Engineer: The target is phosphopantetheine adenylyltransferase from Leptospirillum, an enzyme of coenzyme A biosynthesis. The site combines an exposed strand with neighbouring helices, and the binder is a 65-residue minibinder.

Target sequence: MIRRAVYPGTFDPVTYGHLDMLTRGLSVFDEIIIAVAENLRKSPLFSLEERIKLLQSVVPAPPPVIRVEGFSTMLVDFVRSKDACAILRGVRAVADFDFELRMALVNQTFAKEIETVFLMPSEKYIFITSTMIREVAELGGDLSFFVPPAVEKALFDKFSGENK

Starting binder: MKAERIKLKIKGQTLYKYIIHTDDGGTYSFIILADKDDDSEESPVPVYDPIEGKVKVLLAKPVKQ

In silico complex, binder last:
Amino acid sequence: MIRRAVYPGTFDPVTYGHLDMLTRGLSVFDEIIIAVAENLRKSPLFSLEERIKLLQSVVPAPPPVIRVEGFSTMLVDFVRSKDACAILRGVRAVADFDFELRMALVNQTFAKEIETVFLMPSEKYIFITSTMIREVAELGGDLSFFVPPAVEKALFDKFSGENK
Amino acid sequence: MKAERIKLKIKGQTLYKYIIHTDDGGTYSFIILADKDDDSEESPVPVYDPIEGKVKVLLAKPVKQ
């Protein structure tokens, strides 16, 4: 039986924190589908297509082990459509748990068969967020510790190329 | 509210499934991937209380077989 999980998020952009989650997730699951959210309240720095392509270029395993897809439906409907059994989530601190625990309860109310599996990030990645990464990139900071080279280049191009 | 936990082994990894019993008679569960085994009789776990609308820390007890 294939153990398949969905790892949802915005990934604007993907970071080493996200990649750590994938590596640790593959220690439990046979396949992971990265579900990139289409319906965002704020305009993302990267388009959906850009976020998917960046993910595909840096994930630690090829399809079908790691697949990258956009989604715009309810998360549990997407998970069911992929015959996945779990939602993979990272939790950094107790304050993050409030939202995540509420969502786990809500999701399980709609789909009892879908479990939320929480991972704690490695200490060296615990403070990395895409928001911080975008802010550092806008200010011209060095991102090499936080994102892979392809993502760092994409961030540089976004702020340098668009201003030209 | 009360919490129980079940130790799971998947591909050599230890996971803990927490089963939360709410005061209205409902239940929900979630899973945590552990960094290491913990055979303690009780373990603290943050849980959401949907009646009070806040997170609490409970002492989860192992499910007896």

Analyst: All structures and outcomes here are model predictions, so experiments could show something different. The binder's third strand pairs with the target's backbone at T116 and F118. Its first two strands meet the target around V28, while its fourth and fifth face the target helix carrying F97, L101 and L105.

Engineer: The first round is Q13H/P46E/Y48D. Binder Q13 rests on target S27 and V28, P46 on target F97, and Y48 on target L101 and R102. Does predicted binding go down?

Analyst: Yes, it drops sharply, and no reliable pose emerges. Two acids near hydrophobic side chains and target D98 are plausible causes, though the substitutions cannot be separated.

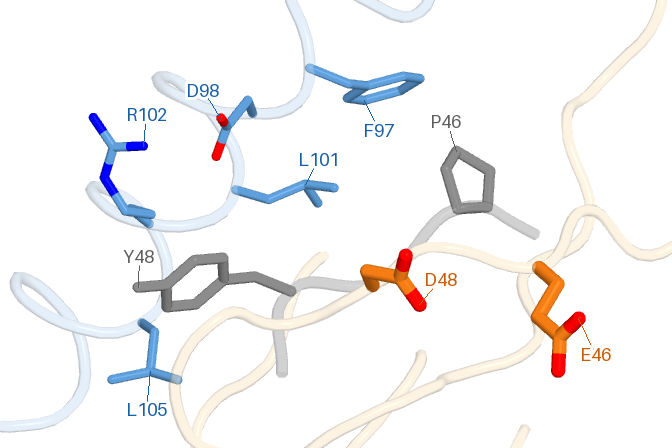
Y48D and P46E laid onto the earlier pose near target F97, D98, L101 and R102, with old side chains gray, new ones orange and target residues blue. The close-ups each come from a single predicted structure, whose polar contacts are dashed; the text goes by what most predictions agree on, which may be fewer bonds.

Engineer: Binder V47 only grazes target L101, while Y48 lies against target L101 and R102. Can I order V47A/Y48F without expecting to lose binding?

Analyst: Yes, binding is predicted to improve. Both positions keep their contacts, and binder K17 now also packs against target E115, its salt-bridge partner. Those small differences do not clearly explain the gain. Both substitutions carry forward.

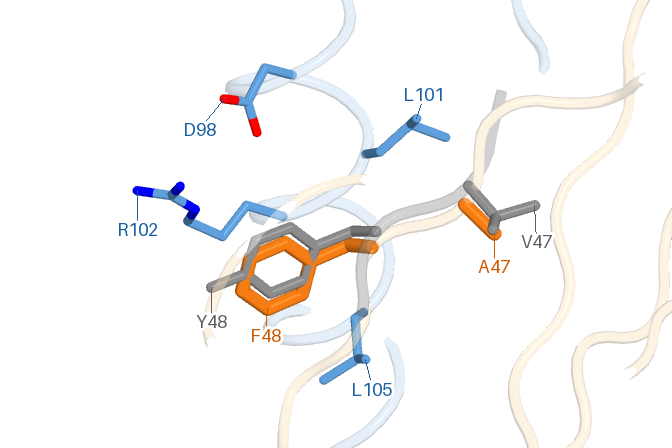
Y48F and V47A beside target L101, R102 and L105.

Engineer: Next is Q13R/P46K/F48Y. Binder Q13 touches target S27 and V28, P46 touches target F97 and L101, and F48 touches target L101 and R102. Is this a better predicted binder than the best design so far?

Analyst: Yes, and all three are kept. Binder R13 adds a hydrogen bond to target S27, despite approaching the like-charged target R24. Binder K46 leaves target L101 but stays on F97 and forms a salt bridge with D98. The restored binder Y48 also reaches target L105. Any of these could contribute.

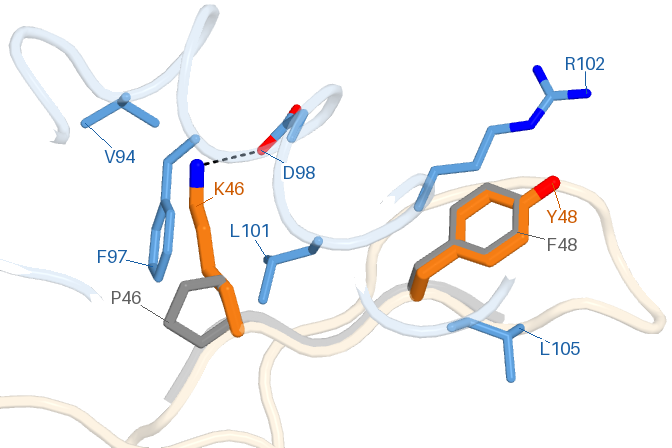
F48Y and P46K with target F97, D98, L101, R102 and L105.

Engineer: Binder Y48 now covers target L101, R102 and L105, and binder V55 touches target D98. Categorise Y48E/V55H: is it predicted to enhance affinity, reduce it or be neutral?

Analyst: Strongly affinity-reducing, in the prediction. Neither new residue holds a steady contact. Binder K46 and P50 also come off the helix, although binder F30 gains target F97. Glutamate is probably a poor replacement for a ring spread over two leucines, but the histidine may share the blame.

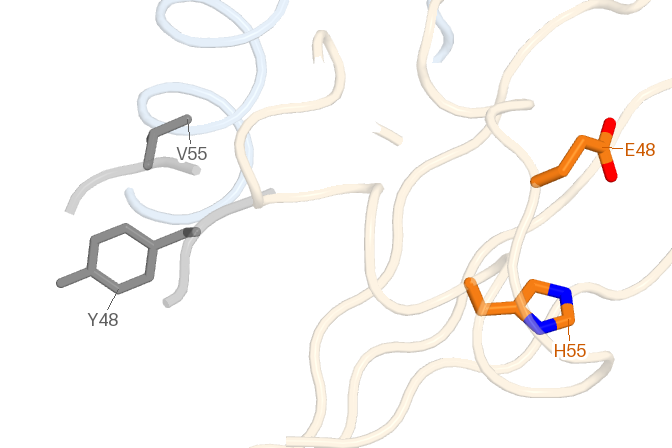
Y48E and V55H, with the old binder laid onto the new pose and no target residue close enough to draw.

Engineer: Binder L15 sits on target V28, K17 pairs with target E115, and Y48 lies along the helix. If I introduce L15S/K17R/Y48E, does modelled binding fall?

Analyst: Yes, steeply, with no dependable pose. Serine gives up hydrophobic bulk, and an acid at binder position 48 again accompanies a large loss. Neither effect is isolated.

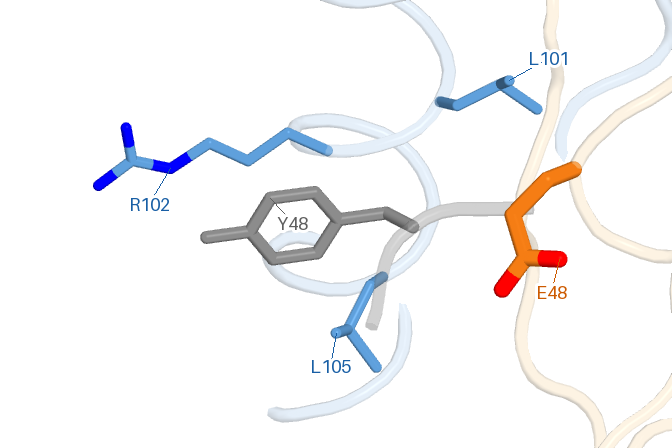
Y48E laid onto the earlier pose beside target L101, R102 and L105.

Engineer: What about I10L/K46L? Binder I10 contacts target R3 and V28, and K46 contacts target F97 and D98. Should binding survive if I order it?

Analyst: No, a large drop is predicted. Binder L10 keeps both contacts and L46 still meets target F97, but the salt bridge disappears. Packing also goes between binder K17 and target E115, and between binder Y48 and target L105. The missing charge may matter, as may the leucine's shape at position 10.

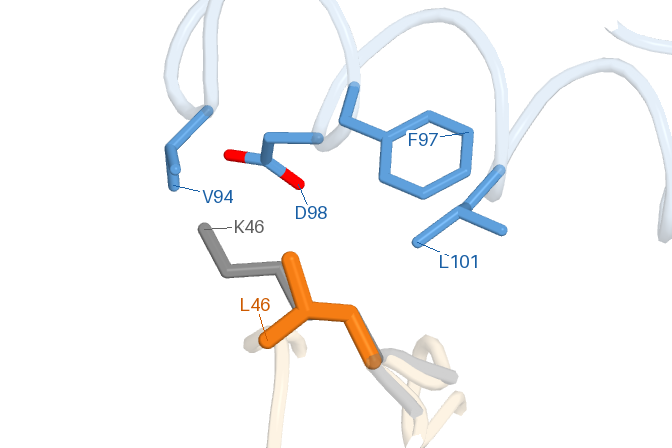
K46L near target F97, D98 and L101.

Engineer: Binder R13 touches target V28 and hydrogen-bonds to S27, while binder K46 bridges to target D98. Does R13K/K46P beat the best design so far in the predictions?

Analyst: No, it is the poorer predicted binder. Binder K13 keeps the packing without the hydrogen bond. Binder P46 touches target F97 and L101 but cannot pair with D98, and binder Y48 loses target L105. Lysine at 46 may suit this spot because it offers both a hydrocarbon stem and a positive tip.

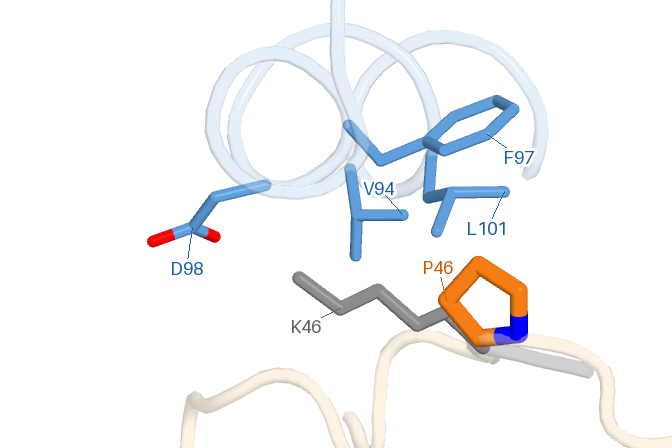
K46P near target F97, D98 and L101.

Engineer: How would you categorise R13Q/T27V? Binder R13 has those same contacts, and binder T27 just brushes target K112.

Analyst: Affinity-neutral by prediction, so the best design so far stands. Binder Q13 packs on target S27 and V28 without the hydrogen bond, and binder V27 makes no lasting contact. That bond therefore looks dispensable, which points tentatively to K46P in the previous round's loss.

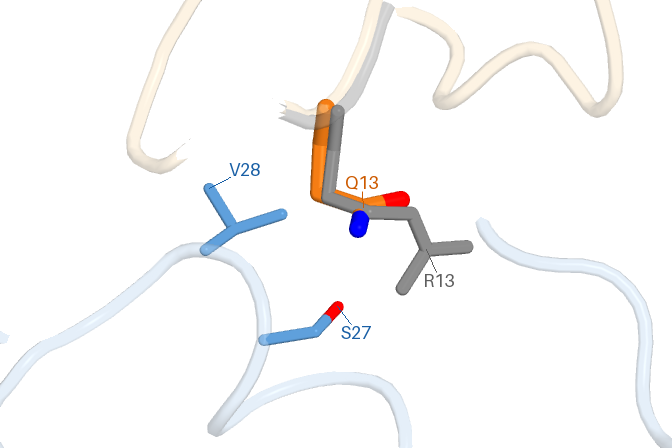
R13Q beside target S27 and V28.

Engineer: Binder Y28 and P50 both touch target L105. Binder I31 lies over target E115 and V117, with backbone bonds to T116 and F118. Does Y28F/I31E/P50R lower predicted binding?

Analyst: Yes, greatly, and the complex has no trustworthy pose. Glutamate at binder position 31 would put a negative charge beside target E115 and hydrophobic V117. That is a likely problem, though the other substitutions could hurt too.

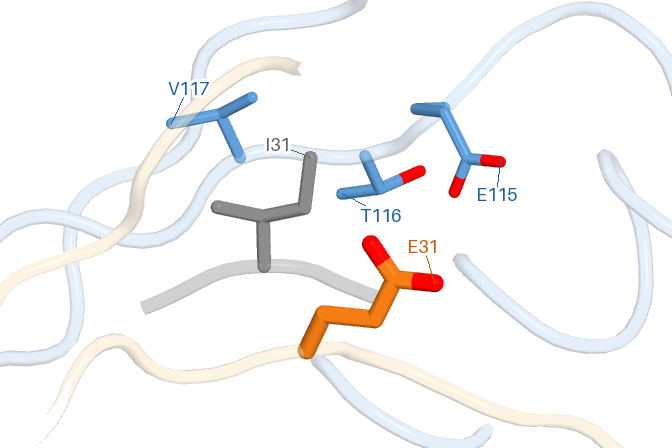
I31E with target E115, T116 and V117.

Engineer: Binder P62, in the fifth strand, has no stable contact with the target. Can I order P62R without expecting weaker binding?

Analyst: Yes, predicted binding improves, and P62R carries forward. The arginine makes no stable contact either, so the interface does not explain the gain. Replacing proline restores a backbone NH, which might help the binder's own sheet.

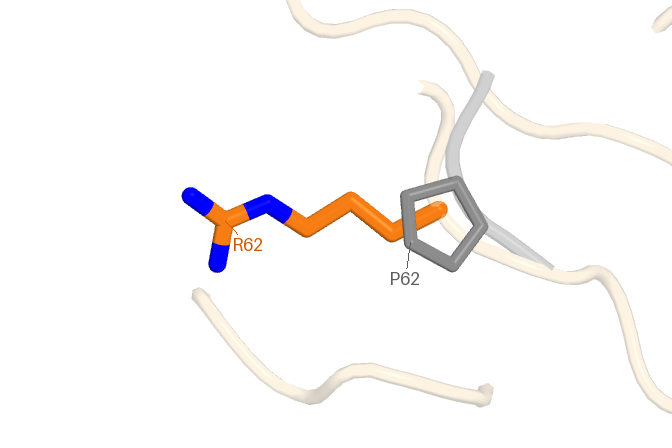
P62R, with no target residue near enough to draw.

Engineer: Binder I32 rests against target F118, and binder I51 has no regular partner on the target. Is I32M/I51V predicted to bind better than the best design so far?

Analyst: No, they are computed to be on par, and neither substitution is kept. Binder M32 reaches target F97 as well as F118, and binder V51 stays clear of the target. Binder D35 loses its salt bridge to target R24, so the gain and loss may cancel.

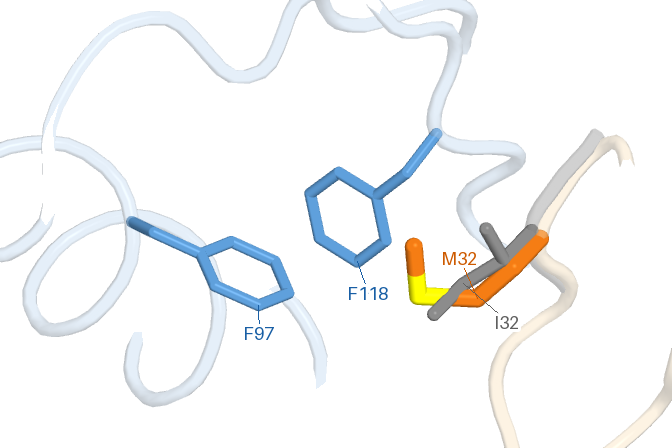
I32M beside target F97 and F118.

Engineer: Categorise Y28L/S29T/Y48F. Binder Y28 touches target L105, S29 hydrogen-bonds to target Q108 and E115, and Y48 covers target L101, R102 and L105.

Analyst: It is predicted to be strongly affinity-reducing. Binder T29 and F48 preserve the old contacts, and L28 even adds target Q108. However, binder T27 loses a backbone hydrogen bond that the best design so far makes with target K112, and binder V55 leaves target L101. Phenylalanine at 48 is compatible with the earlier gain, so suspicion falls more on the other two.

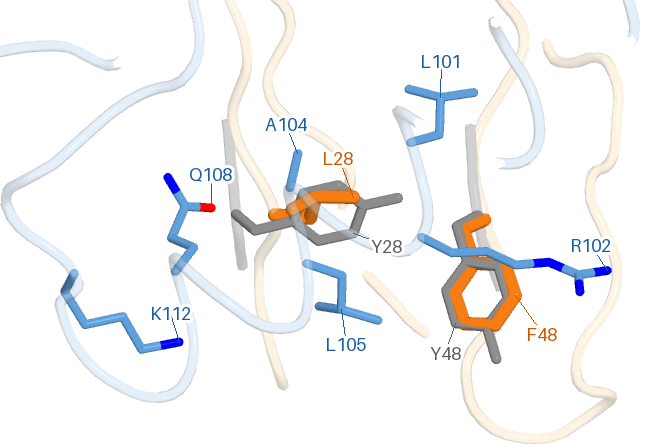
Y48F and Y28L with target L101, R102, L105, Q108 and K112.

Engineer: If I introduce Y28V alone, replacing the binder ring that touches target L105, does predicted binding go down?

Analyst: Yes, by a lot. The valine touches target L105 and Q108, yet the same contacts with target K112 and L101 vanish. This isolates binder position 28 and suggests that tyrosine's bulk helps seat its surroundings in a way smaller aliphatic side chains cannot.

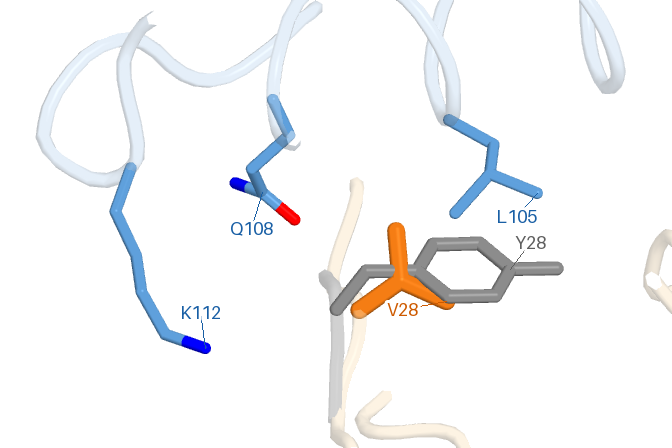
Y28V beside target L105, Q108 and K112.

Engineer: Binder R13 sits in the second strand against target S27 and V28. Is binding expected to hold if I order R13P?

Analyst: No, it is predicted to drop. Proline keeps the local packing but loses the hydrogen bond to target S27. Binder I10 also leaves target R3 and V28, and binder K11 loses its bond to the backbone of target L26. Since glutamine appears tolerated here, proline probably distorts the neighbouring turn.

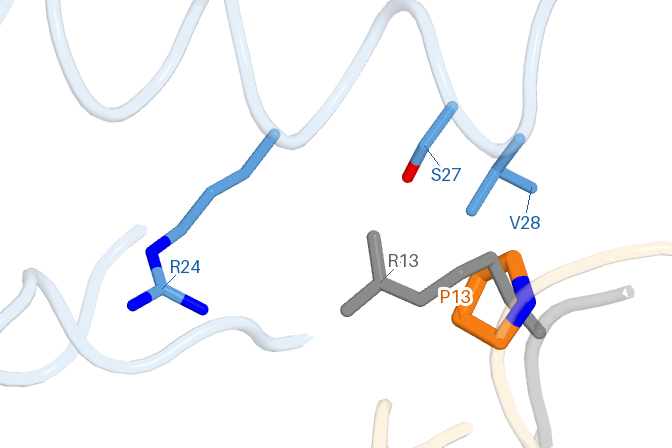
R13P near target R24, S27 and V28.

Engineer: Binder I31 covers target E115 and V117, D35 pairs with target R24, and P50 touches target L105. Is I31Y/D35S/P50D a better predicted binder than the best design so far?

Analyst: No, it is a far poorer one. Binder Y31 maintains the packing and strand pairing, but S35 and D50 lose their partners, and the pose shifts. New contacts form with target D98, L101 and T109, while binder I10 and R13 leave target V28 and binder K11 loses its bond to target L26. The bulkier ring may force that movement, though it is not tested alone.

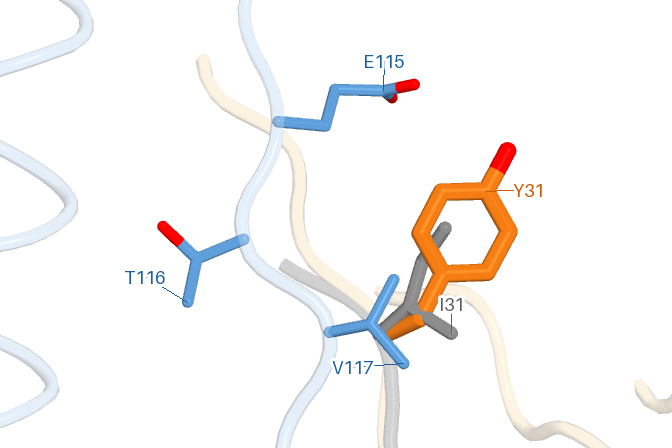
I31Y with target E115, T116 and V117.

Engineer: Binder K11 bonds to the backbone of target L26 and F29, touches S27 and V28, and pairs with D30. Binder L15 touches target V28, and D35 pairs with target R24. Which category fits K11R/L15M/D35V?

Analyst: Affinity-reducing, as modelled. Binder R11 keeps target V28, F29 and D30 but loses L26 and S27. Binder M15 adds target V117, while V35 gives up the salt bridge. Binder K17's packing on target E115 and binder T27's backbone bond to target K112 also go. The lost polar contacts probably outweigh the extra packing.

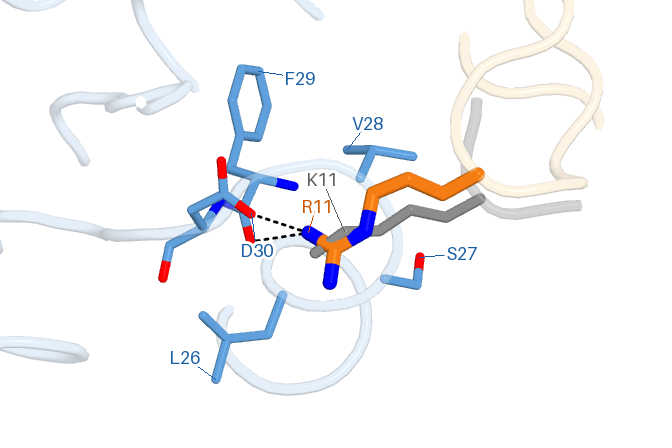
K11R with target L26, S27, V28, F29 and D30.

Engineer: Binder I32 touches target F118. Binder L33 bonds to that residue's backbone and packs against target V28 and L119, and binder K46 meets target F97 and D98. Does I32Q/L33F/K46M reduce predicted binding?

Analyst: Yes, sharply. Binder Q32 still touches target F118, and binder F33 adds target R24 and V117. Binder M46 keeps target F97 without the salt bridge, and binder Y48 again loses target L105. That echoes the other uncharged replacements of K46, although a polar 32 or a crowded 33 could also contribute.

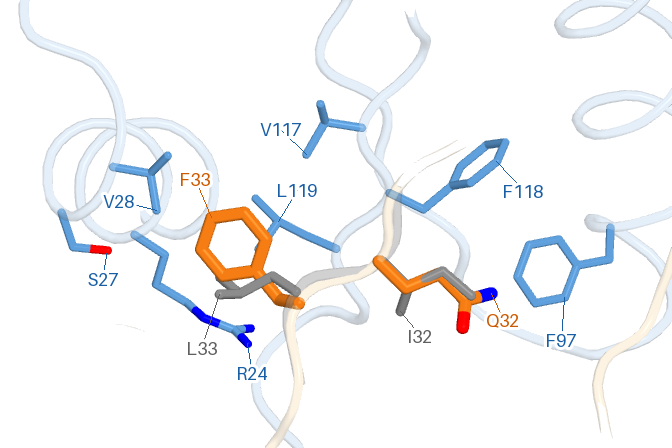
L33F and I32Q with target R24, V28, V117, F118 and L119.

Engineer: Which design is best overall, and what does this target want?

Analyst: The best carries Q13R/P46K/V47A/P62R. It has a confidently modelled interface and is predicted to bind far better than the start.

Final binder: MKAERIKLKIKGRTLYKYIIHTDDGGTYSFIILADKDDDSEESPVKAYDPIEGKVKVLLAKRVKQ

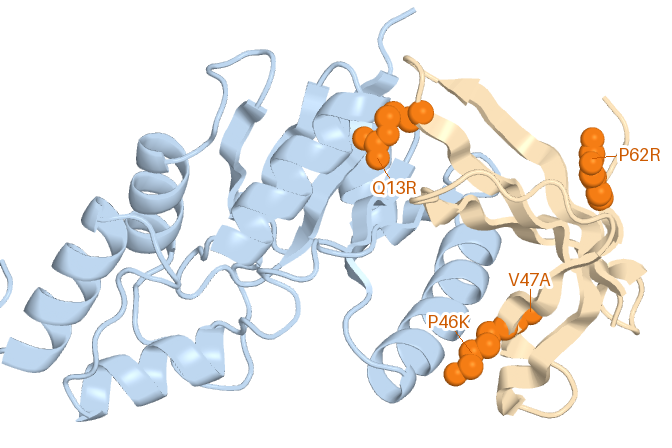
The whole final complex, with the target pale blue, the binder pale orange and side chains that differ from the start as orange spheres.

Analyst: The predictions favor a central binder strand paired with target T116 and F118, carrying hydrophobic side chains at binder positions 30 to 33. Against the helix, they favor tyrosine at binder 28, an aromatic ring at 48 over target L101, and lysine at 46 to reach both target F97 and D98. On the other flank, the best design surrounds target V28 with binder I10, L15 and L33, while binder K11 and K17 pair with target D30 and E115. Binder position 13 appears to accept arginine or glutamine, and 62 does better with arginine than proline.

Single substitutions argue against valine at binder 28 and proline at 13. Combined ones also caution against acids at 48, losing the positive charge at 46, and charged or bulkier residues at 31. An added contact does not guarantee better predicted binding, especially when contacts elsewhere loosen.